# Shaping a minibinder against a redoxin domain-containing protein

The surface our binder covers is built mostly of loops and strands, with a small hydrophobic patch flanked by charged side chains. It belongs to a redoxin domain-containing protein from Chloroflexota. Every structure and every shift in binding here is computed, not measured.

The target: MELTPKLPLHKIVPLFTLPDKHGEPLNLAKQRGRNHLALLIFGPDIQPRAYLQELAASAEAWKQLPARGLVVVPDEDSAGALGSLPFSVLIDGAGRVRNQFLPAGAVAGVFALDRYGDLYHQWLVSNAAALPSATEIDGWLQAISMQCSI

Our starting minibinder, 92 residues long: MKKIKDLSKEELVEAAKKTLKRETGLELDEKDSNIESVDVGLDMNGEKLYAYIEITVKPPIVLENKPDNVQSDVVEGETNIVIKLDDEEVNQ

The two are predicted to dock like this:
């Protein structure tokens, strides 16, 4: 099944503010200018723990770019099930953020953003086997980080 | 003919405010808004410049008709707005 993206490439993604596991808000607009982002958004019909644990090995390499991971999950139970990760984990309880990013039929999406929030690549998936490898994500984050700045 | 590479930060802010008013109808009052950042960057190929302007507005407002180059988020007590400009937009 082909998934039709909601978001255009090379445009700023929707902004949001979501609580982390401790109820502390993370405001996407305030992350700008520092790190490129791997934004990983999961709906309720996928269990991302094993995948995110595999990606965790990449977190240190991403810091050198610089880049970081932001994980969005649908509820507190999902966040609790992830255990300790070197990523910020945010809770999208109302579903507003995943509805803005994920098209119908997608259970998850991975979005490669530059440090200003522009979307350079997205992987939209209908099942866990289609999620991008750490190598694929790293390749896009490295390409983004090689941009010249004025 | 204006180009991003030749504009000051102040000129970029004014272009962002003009774009915001044109695209969304919002006219910012200086007492109700703050410029959080003005940045200029290159696209992935290093060929095209973009400007990024972040504005906060208090008290908060809701933008209803956002084009692709304007994004906003309502946070308790304020609205965050980010505007992305290219050379065409600074000439409008």
């Amino acid at each position: 099944m082909e998934l039709t993206p909601k978001l255009p490439l090379h445009k700023i993604v929707p902004l949001f503010t979501l609580p982390d596991k401790h109820g502390e808000p993370l405001n996407l607009a305030k992350q700008r200018g520092r790190n490129h982002l791997a934004l990983l958004i999961f709906g309720p019909d996928i269990q991302p723990r094993a995948y995110l644990q595999e990606l965790a090995a990449s977190a240190e390499a991403w810091k050198q770019l610089p880049a970081r991971g932001l994980v969005v999950v649908p509820d507190e139970d999902s966040a609790g099930a992830l255990g300790s990760l070197p990523f910020s984990v945010l809770i999208d309880g109302a579903g507003r953020v995943r509805n803005q990013f994920l098209p119908a039929g997608a259970v998850a999406g991975v979005f490669a953003l530059d440090r200003y929030g522009d979307l350079y690549h997205q992987w939209l998936v209908s099942n866990a086997a289609a999620l991008p490898s750490a190598t694929e994500i790293d390749g896009w984050l490295q390409a983004i980080s090689m941009q010249c700045s004025i | 003919m204006k180009k991003i590479k030749d504009l000051s930060k102040e000129e970029l802010v004014e272009a962002a405010k003009k774009t915001l008013k044109r695209e969304t109808g919002l006219e910012l009052d200086e007492k109700d808004s703050n410029i959080e950042s003005v940045d200029v960057g290159l696209d992935m190929n290093g060929e095209k410049l973009y400007a990024y302007i972040e504005i906060t507005v208090k008290p908060p407002i809701v933008l209803e008709n956002k084009p692709d180059n304007v994004q906003s988020d309502v946070v308790e007590g304020e609205t965050n707005i980010v505007i992305k400009l290219d050379d065409e937009e600074v000439n409008q």

Each round makes one change to the binder and compares it with the parent, the best design so far.

## 1. Methionine in place of Gln71

Methionine in place of Gln71, on the third strand, is predicted to be severely damaging. The glutamine lies against the target's Ile12, Val13, Pro14 and Leu15, and hydrogen-bonds to the Ile12 backbone. With methionine, no reliable binding arrangement emerges. It has similar reach but no amide, so that hydrogen bond probably matters. We keep glutamine.

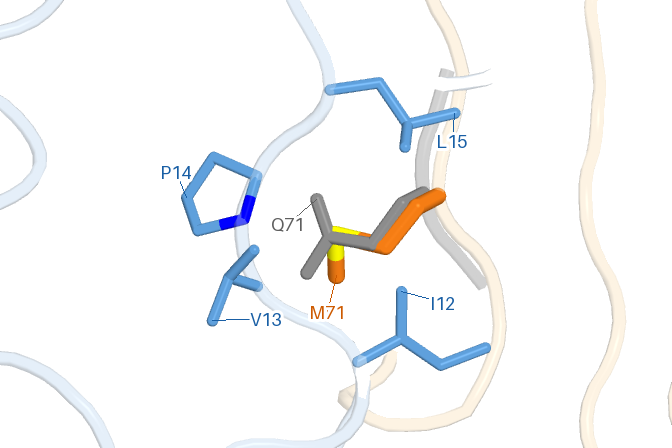
Methionine (orange) in place of Gln71 (gray), with the target's Ile12, Val13, Pro14 and Leu15 in blue. The close-ups each come from a single predicted structure, whose polar contacts are dashed; only those that persist from model to model count as bonds in the text.

## 2. Aspartate in place of Val75

Further along that strand, aspartate in place of Val75 is predicted to be tolerated. Valine only grazes the target's Thr17 and Asn27, while aspartate rests on the first and hydrogen-bonds to the second. Elsewhere, salt bridges to the target's Lys30 and a hydrogen bond to its Gln147 disappear, perhaps cancelling the gain. The parent stands.

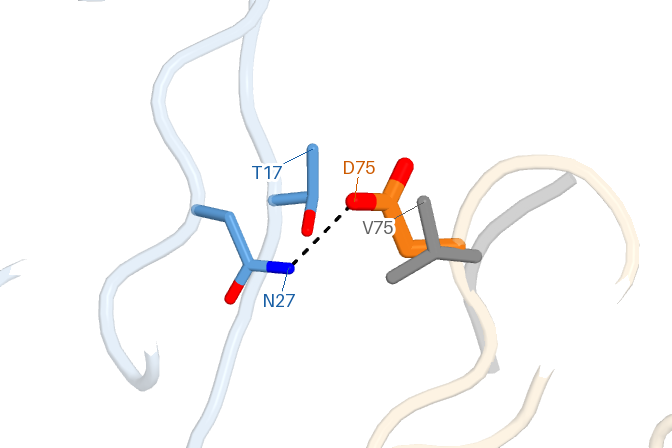
Aspartate in place of Val75, with the target's Thr17 and Asn27.

## 3. Leucine in place of Val75

Leucine in place of Val75 is predicted to weaken binding. It sits more fully against the target's Thr17 and Asn27, but the binder's Glu36 loses its salt bridge to Lys30, and its Met44 leaves the target's Ala143. Extra hydrocarbon seems a poor match for these polar neighbors, and valine stays.

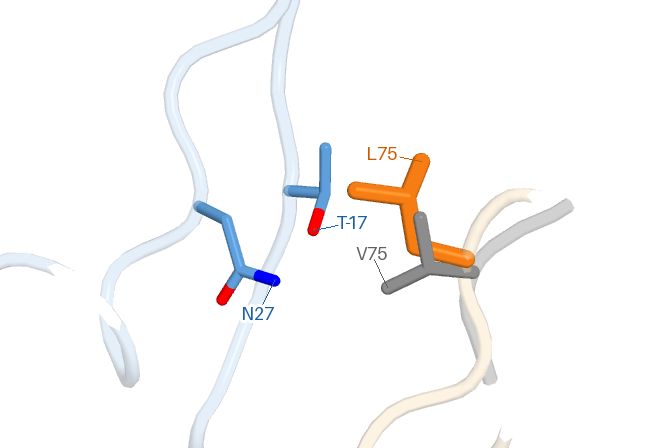
Leucine in place of Val75, with the target's Thr17 and Asn27.

## 4. Lysine in place of Glu54

On the second strand, lysine in place of Glu54 is predicted to be very harmful. Glutamate forms salt bridges with the target's Lys30 and Arg32, whereas the lysine variant cannot be placed with confidence. The likely cause is a positive charge facing an already positive patch. We set it aside.

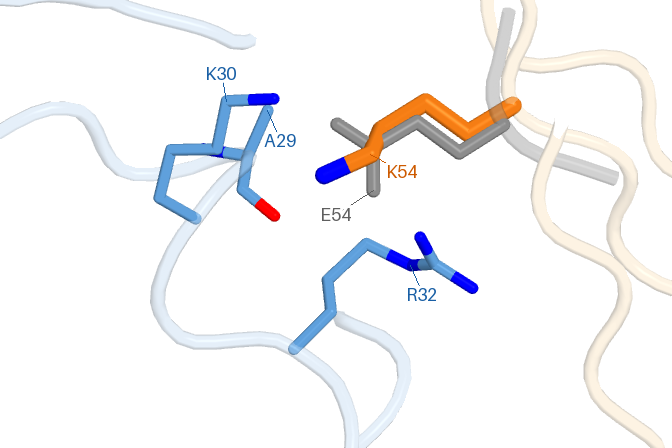
Lysine in place of Glu54, overlaid on the parent's pose, with the target's Ala29, Lys30 and Arg32.

## 5. Methionine in place of Ile83

Methionine in place of Ile83, on the fourth strand, is predicted to be helpful. Isoleucine has no lasting contact with the target, and methionine merely brushes its Ile12. Meanwhile, the binder's Glu36 and Met44 let go of the target's Lys30 and Ala143, respectively. The contacts do not explain the gain, but this becomes our parent.

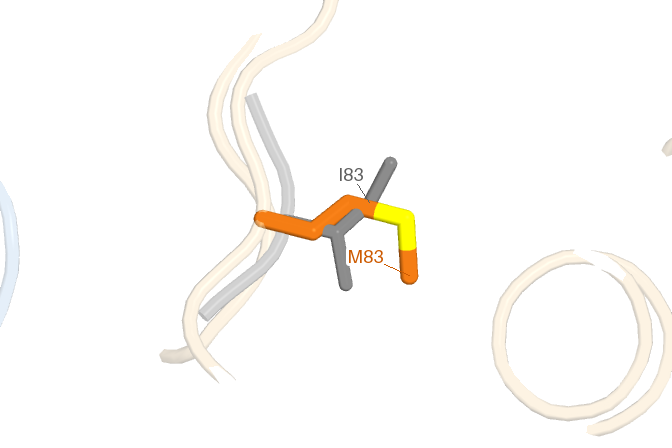
Methionine in place of Ile83, with no target residue near enough to draw.

## 6. Tyrosine in place of Gly41

Tyrosine in place of Gly41, on the first strand, leaves predicted binding about the same. Glycine hardly reaches the target's Ile150, while the ring lies against its Tyr116 and Gln147 and hydrogen-bonds to Asp118. However, the binder's Tyr52 loses its own hold on Asp118, so one tyrosine may simply be taking over from another. We retain glycine.

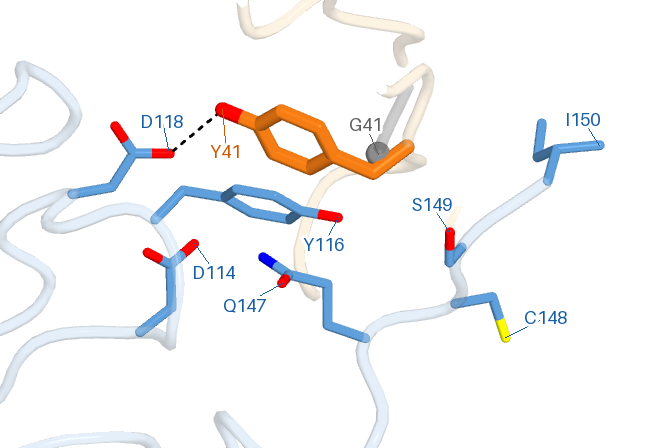
Tyrosine in place of Gly41, with target residues including Tyr116, Asp118, Gln147 and Ile150.

## 7. Leucine in place of Val82

Back on the fourth strand, leucine in place of Val82 is predicted to be damaging. Both side chains meet the target's Ile12, Leu15 and Arg32, and the variant even adds contacts elsewhere, so the contacts offer no clear cause. Possibly the compact valine fits this space better. It remains in the parent.

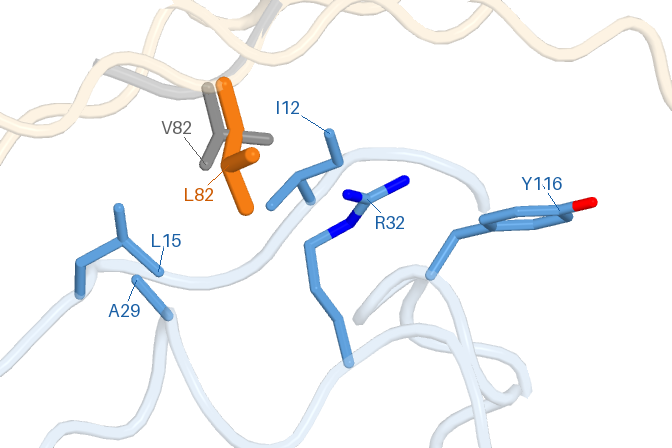
Leucine in place of Val82, with target residues including Ile12, Leu15 and Arg32.

## 8. Arginine in place of Asp43

Arginine in place of Asp43, on the first strand, is predicted to strengthen binding. Aspartate just skims the target's Tyr120 and Gln147. Arginine reaches Asp114 for a salt bridge, leans on Tyr116, and hydrogen-bonds to Tyr120, Ser149 and the Ile144 backbone, all on the target.

Its neighbors respond too: the binder's Leu42 and Met44 now pair backbone to backbone with the target's Ile150 and Cys148. Together, these gains apparently outweigh the like charge of the target's nearby Arg115 and the loss of Met44's packing against the target's Tyr120 and Trp140. We carry arginine forward.

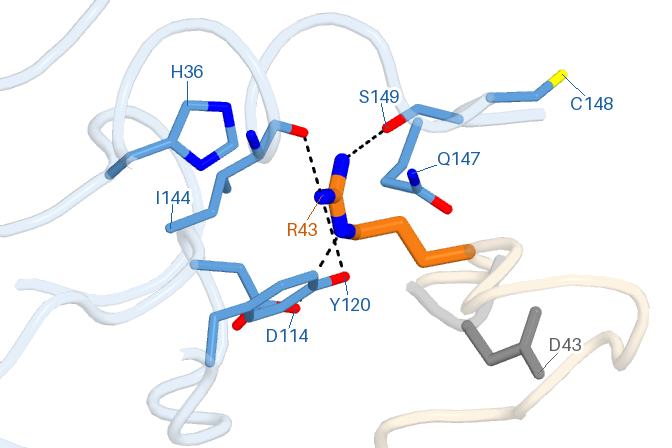
Arginine in place of Asp43, with the old binder overlaid on the new pose and target residues including Asp114, Tyr120, Ile144 and Ser149.

## 9. Glutamine in place of Asn45

Along the same strand, glutamine in place of Asn45 is predicted to be harmless. Like asparagine, it rests against the target's Tyr120, and its extra length lets it touch and hydrogen-bond to His10. That brings no evident benefit, so asparagine stays.

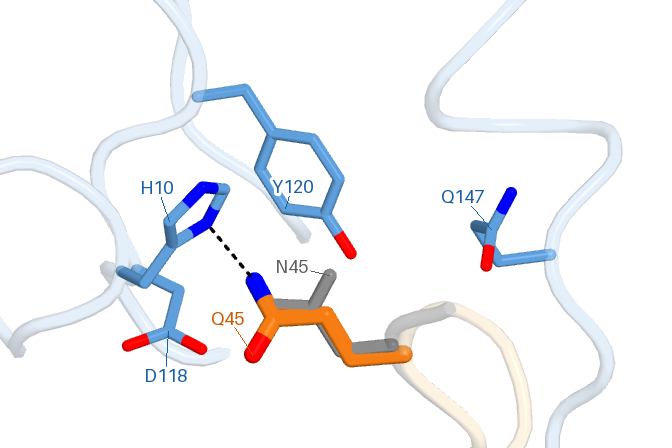
Glutamine in place of Asn45, with the target's His10, Asp118, Tyr120 and Gln147.

## 10. Valine in place of Thr24

In the first helix, valine in place of Thr24 is predicted to be neutral. Neither residue keeps in contact with the target, which probably explains why. The salt bridge from the binder's Glu54 to the target's Lys30 drops out at no apparent cost. We keep the parent.

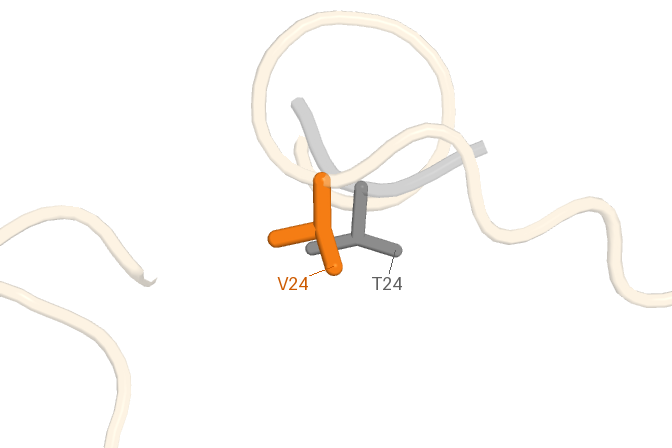
Valine in place of Thr24, with no target residue close enough to show.

## 11. Aspartate in place of Glu54

Aspartate in place of Glu54 is predicted to be advantageous. Glutamate bridges to both Lys30 and Arg32 of the target, whereas the shorter acid pairs with Arg32 alone and nestles against it. Elsewhere, the binder's Asp68 gains a salt bridge to the target's Lys11, and its Tyr52 slips off the target's Ile12. Recalling the lysine result, we can infer that this site prefers a negative charge, ideally on a short side chain. Aspartate joins the parent.

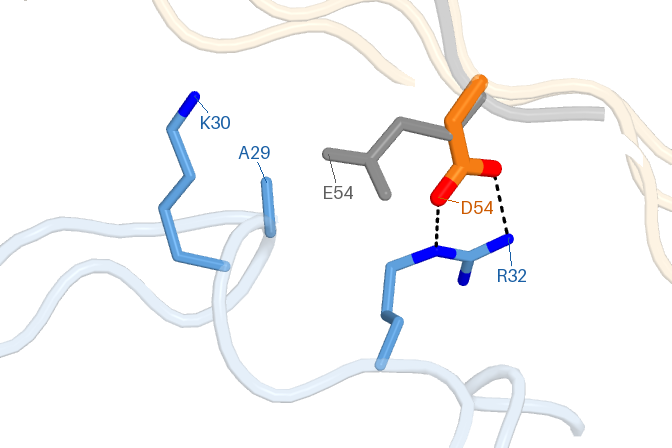
Aspartate in place of Glu54, with the target's Ala29, Lys30 and Arg32.

## 12. Histidine in place of Val82

With histidine in place of Val82, binding is predicted to weaken sharply. The ring keeps the target's Leu15 and Arg32 and adds a hydrogen bond to the Ala29 backbone, but gives up Ile12. The binder's Asp68 also loses its new salt bridge. A bulky polar ring seems ill suited to this largely hydrophobic spot, so we keep valine.

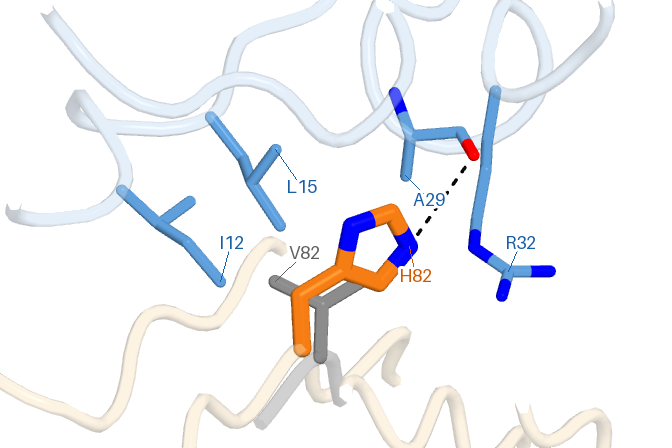
Histidine in place of Val82, with the target's Ile12, Leu15, Ala29 and Arg32.

## 13. Tyrosine in place of Lys84

Tyrosine in place of Lys84, on the fourth strand, is predicted to be highly damaging. Lysine lies along the target's Ile12, hydrogen-bonds to the His10 backbone and forms a salt bridge with Asp118. Tyrosine yields no trustworthy complex, presumably because a rigid, neutral ring cannot do all those jobs. Lysine stays.

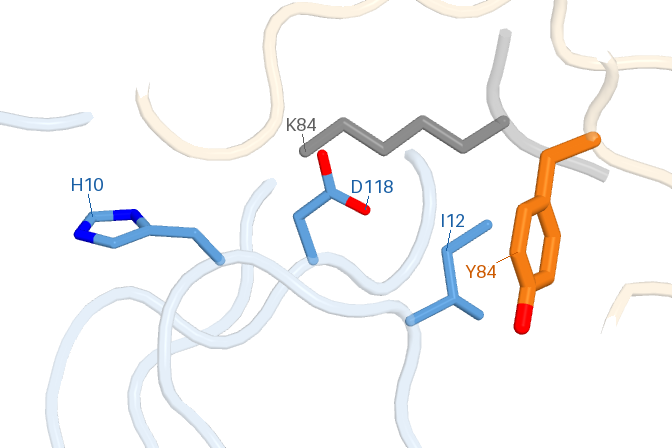
Tyrosine in place of Lys84, with the target's His10, Ile12 and Asp118.

## 14. Leucine in place of Met44

On the first strand, leucine in place of Met44 is predicted to be tolerated. Both residues touch the target's Cys148 and pair with it backbone to backbone, a bond either side chain can plausibly support. With nothing gained, we retain methionine.

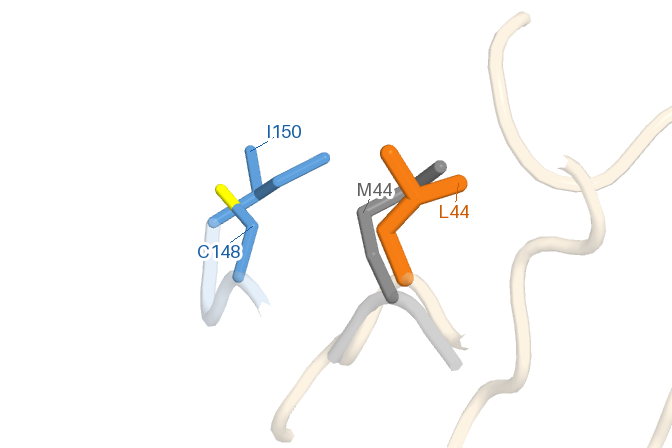
Leucine in place of Met44, with the target's Cys148 and Ile150.

## 15. Glutamine in place of Val82

Glutamine in place of Val82 is predicted to be harmful. It hydrogen-bonds to the target's Arg32 and the Ala29 backbone, but loses valine's contact with Ile12, and the binder's Asp68 again loses its salt bridge. Leucine keeps Ile12 and also falls short, so size or shape may be the common problem: every replacement is larger than valine. The parent is unchanged.

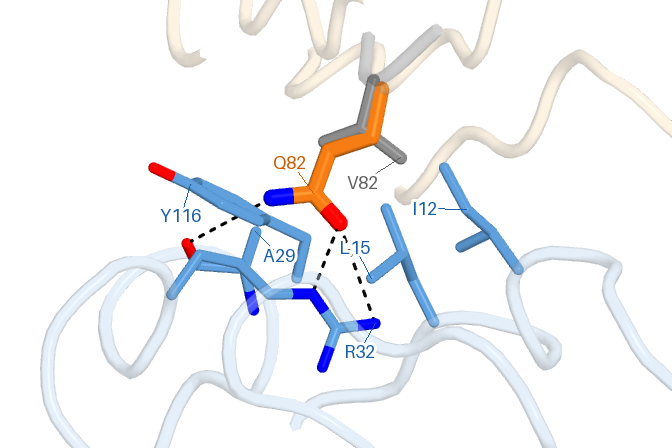
Glutamine in place of Val82, with target residues including Ile12, Leu15, Ala29 and Arg32.

## 16. Aspartate in place of Asn45

Aspartate in place of Asn45 is predicted to weaken binding. Where asparagine simply rests on the target's Tyr120, aspartate hydrogen-bonds to it and to His10, but brings a negative charge close to Asp118. The binder's Leu42 and Arg43 also lose hydrogen bonds to the target's backbone. Since neutral glutamine is tolerated, repulsion is a reasonable explanation. We keep asparagine.

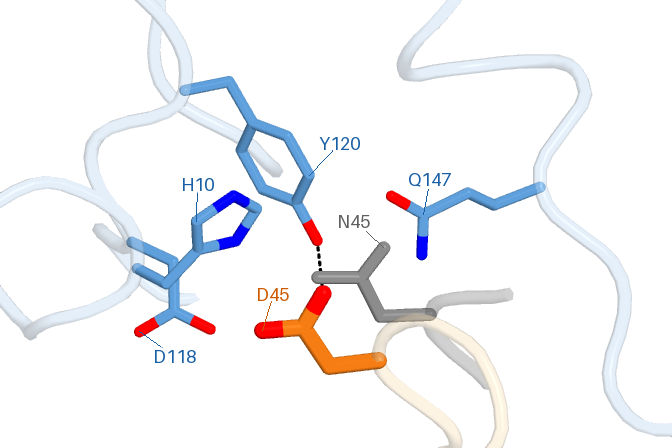
Aspartate in place of Asn45, with the target's His10, Asp118, Tyr120 and Gln147.

## What this target wants from a binder

The best design carries methionine in place of Ile83, arginine in place of Asp43 and aspartate in place of Glu54. It is predicted to bind far better than the starting design.

Its sequence: MKKIKDLSKEELVEAAKKTLKRETGLELDEKDSNIESVDVGLRMNGEKLYAYIDITVKPPIVLENKPDNVQSDVVEGETNIVMKLDDEEVNQ

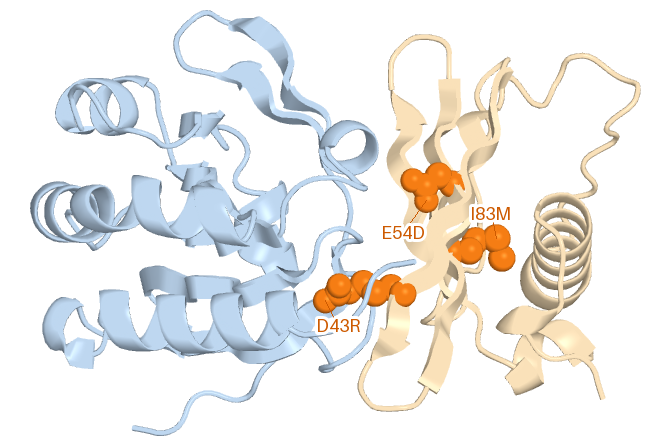
The whole final complex, with the target pale blue, the binder pale orange and the side chains that differ from the start as orange spheres.

The predictions favor a binder that covers the target's Ile12 and Leu15 with a compact valine at position 82 and a glutamine at 71, whose amide reaches the target's backbone. Around that center, they favor matched charges: a short acid at 54 for the target's Arg32, lysine at 84 for its Asp118, and arginine at 43 for its Asp114, flanked by backbone pairing with the target's C-terminal tail.

Methionine is favored at 83, for unclear reasons. The binder's Tyr52, Asp73 and Asn80 also supply modelled hydrogen bonds, though no round tests them.

The predictions argue against larger side chains at 82, extra hydrophobic bulk at 75, a positive charge at 54, a negative charge at 45, and giving up the amide at 71 or the lysine at 84. Across this surface, they appear to reward fitting shape and charge more than simply adding contacts.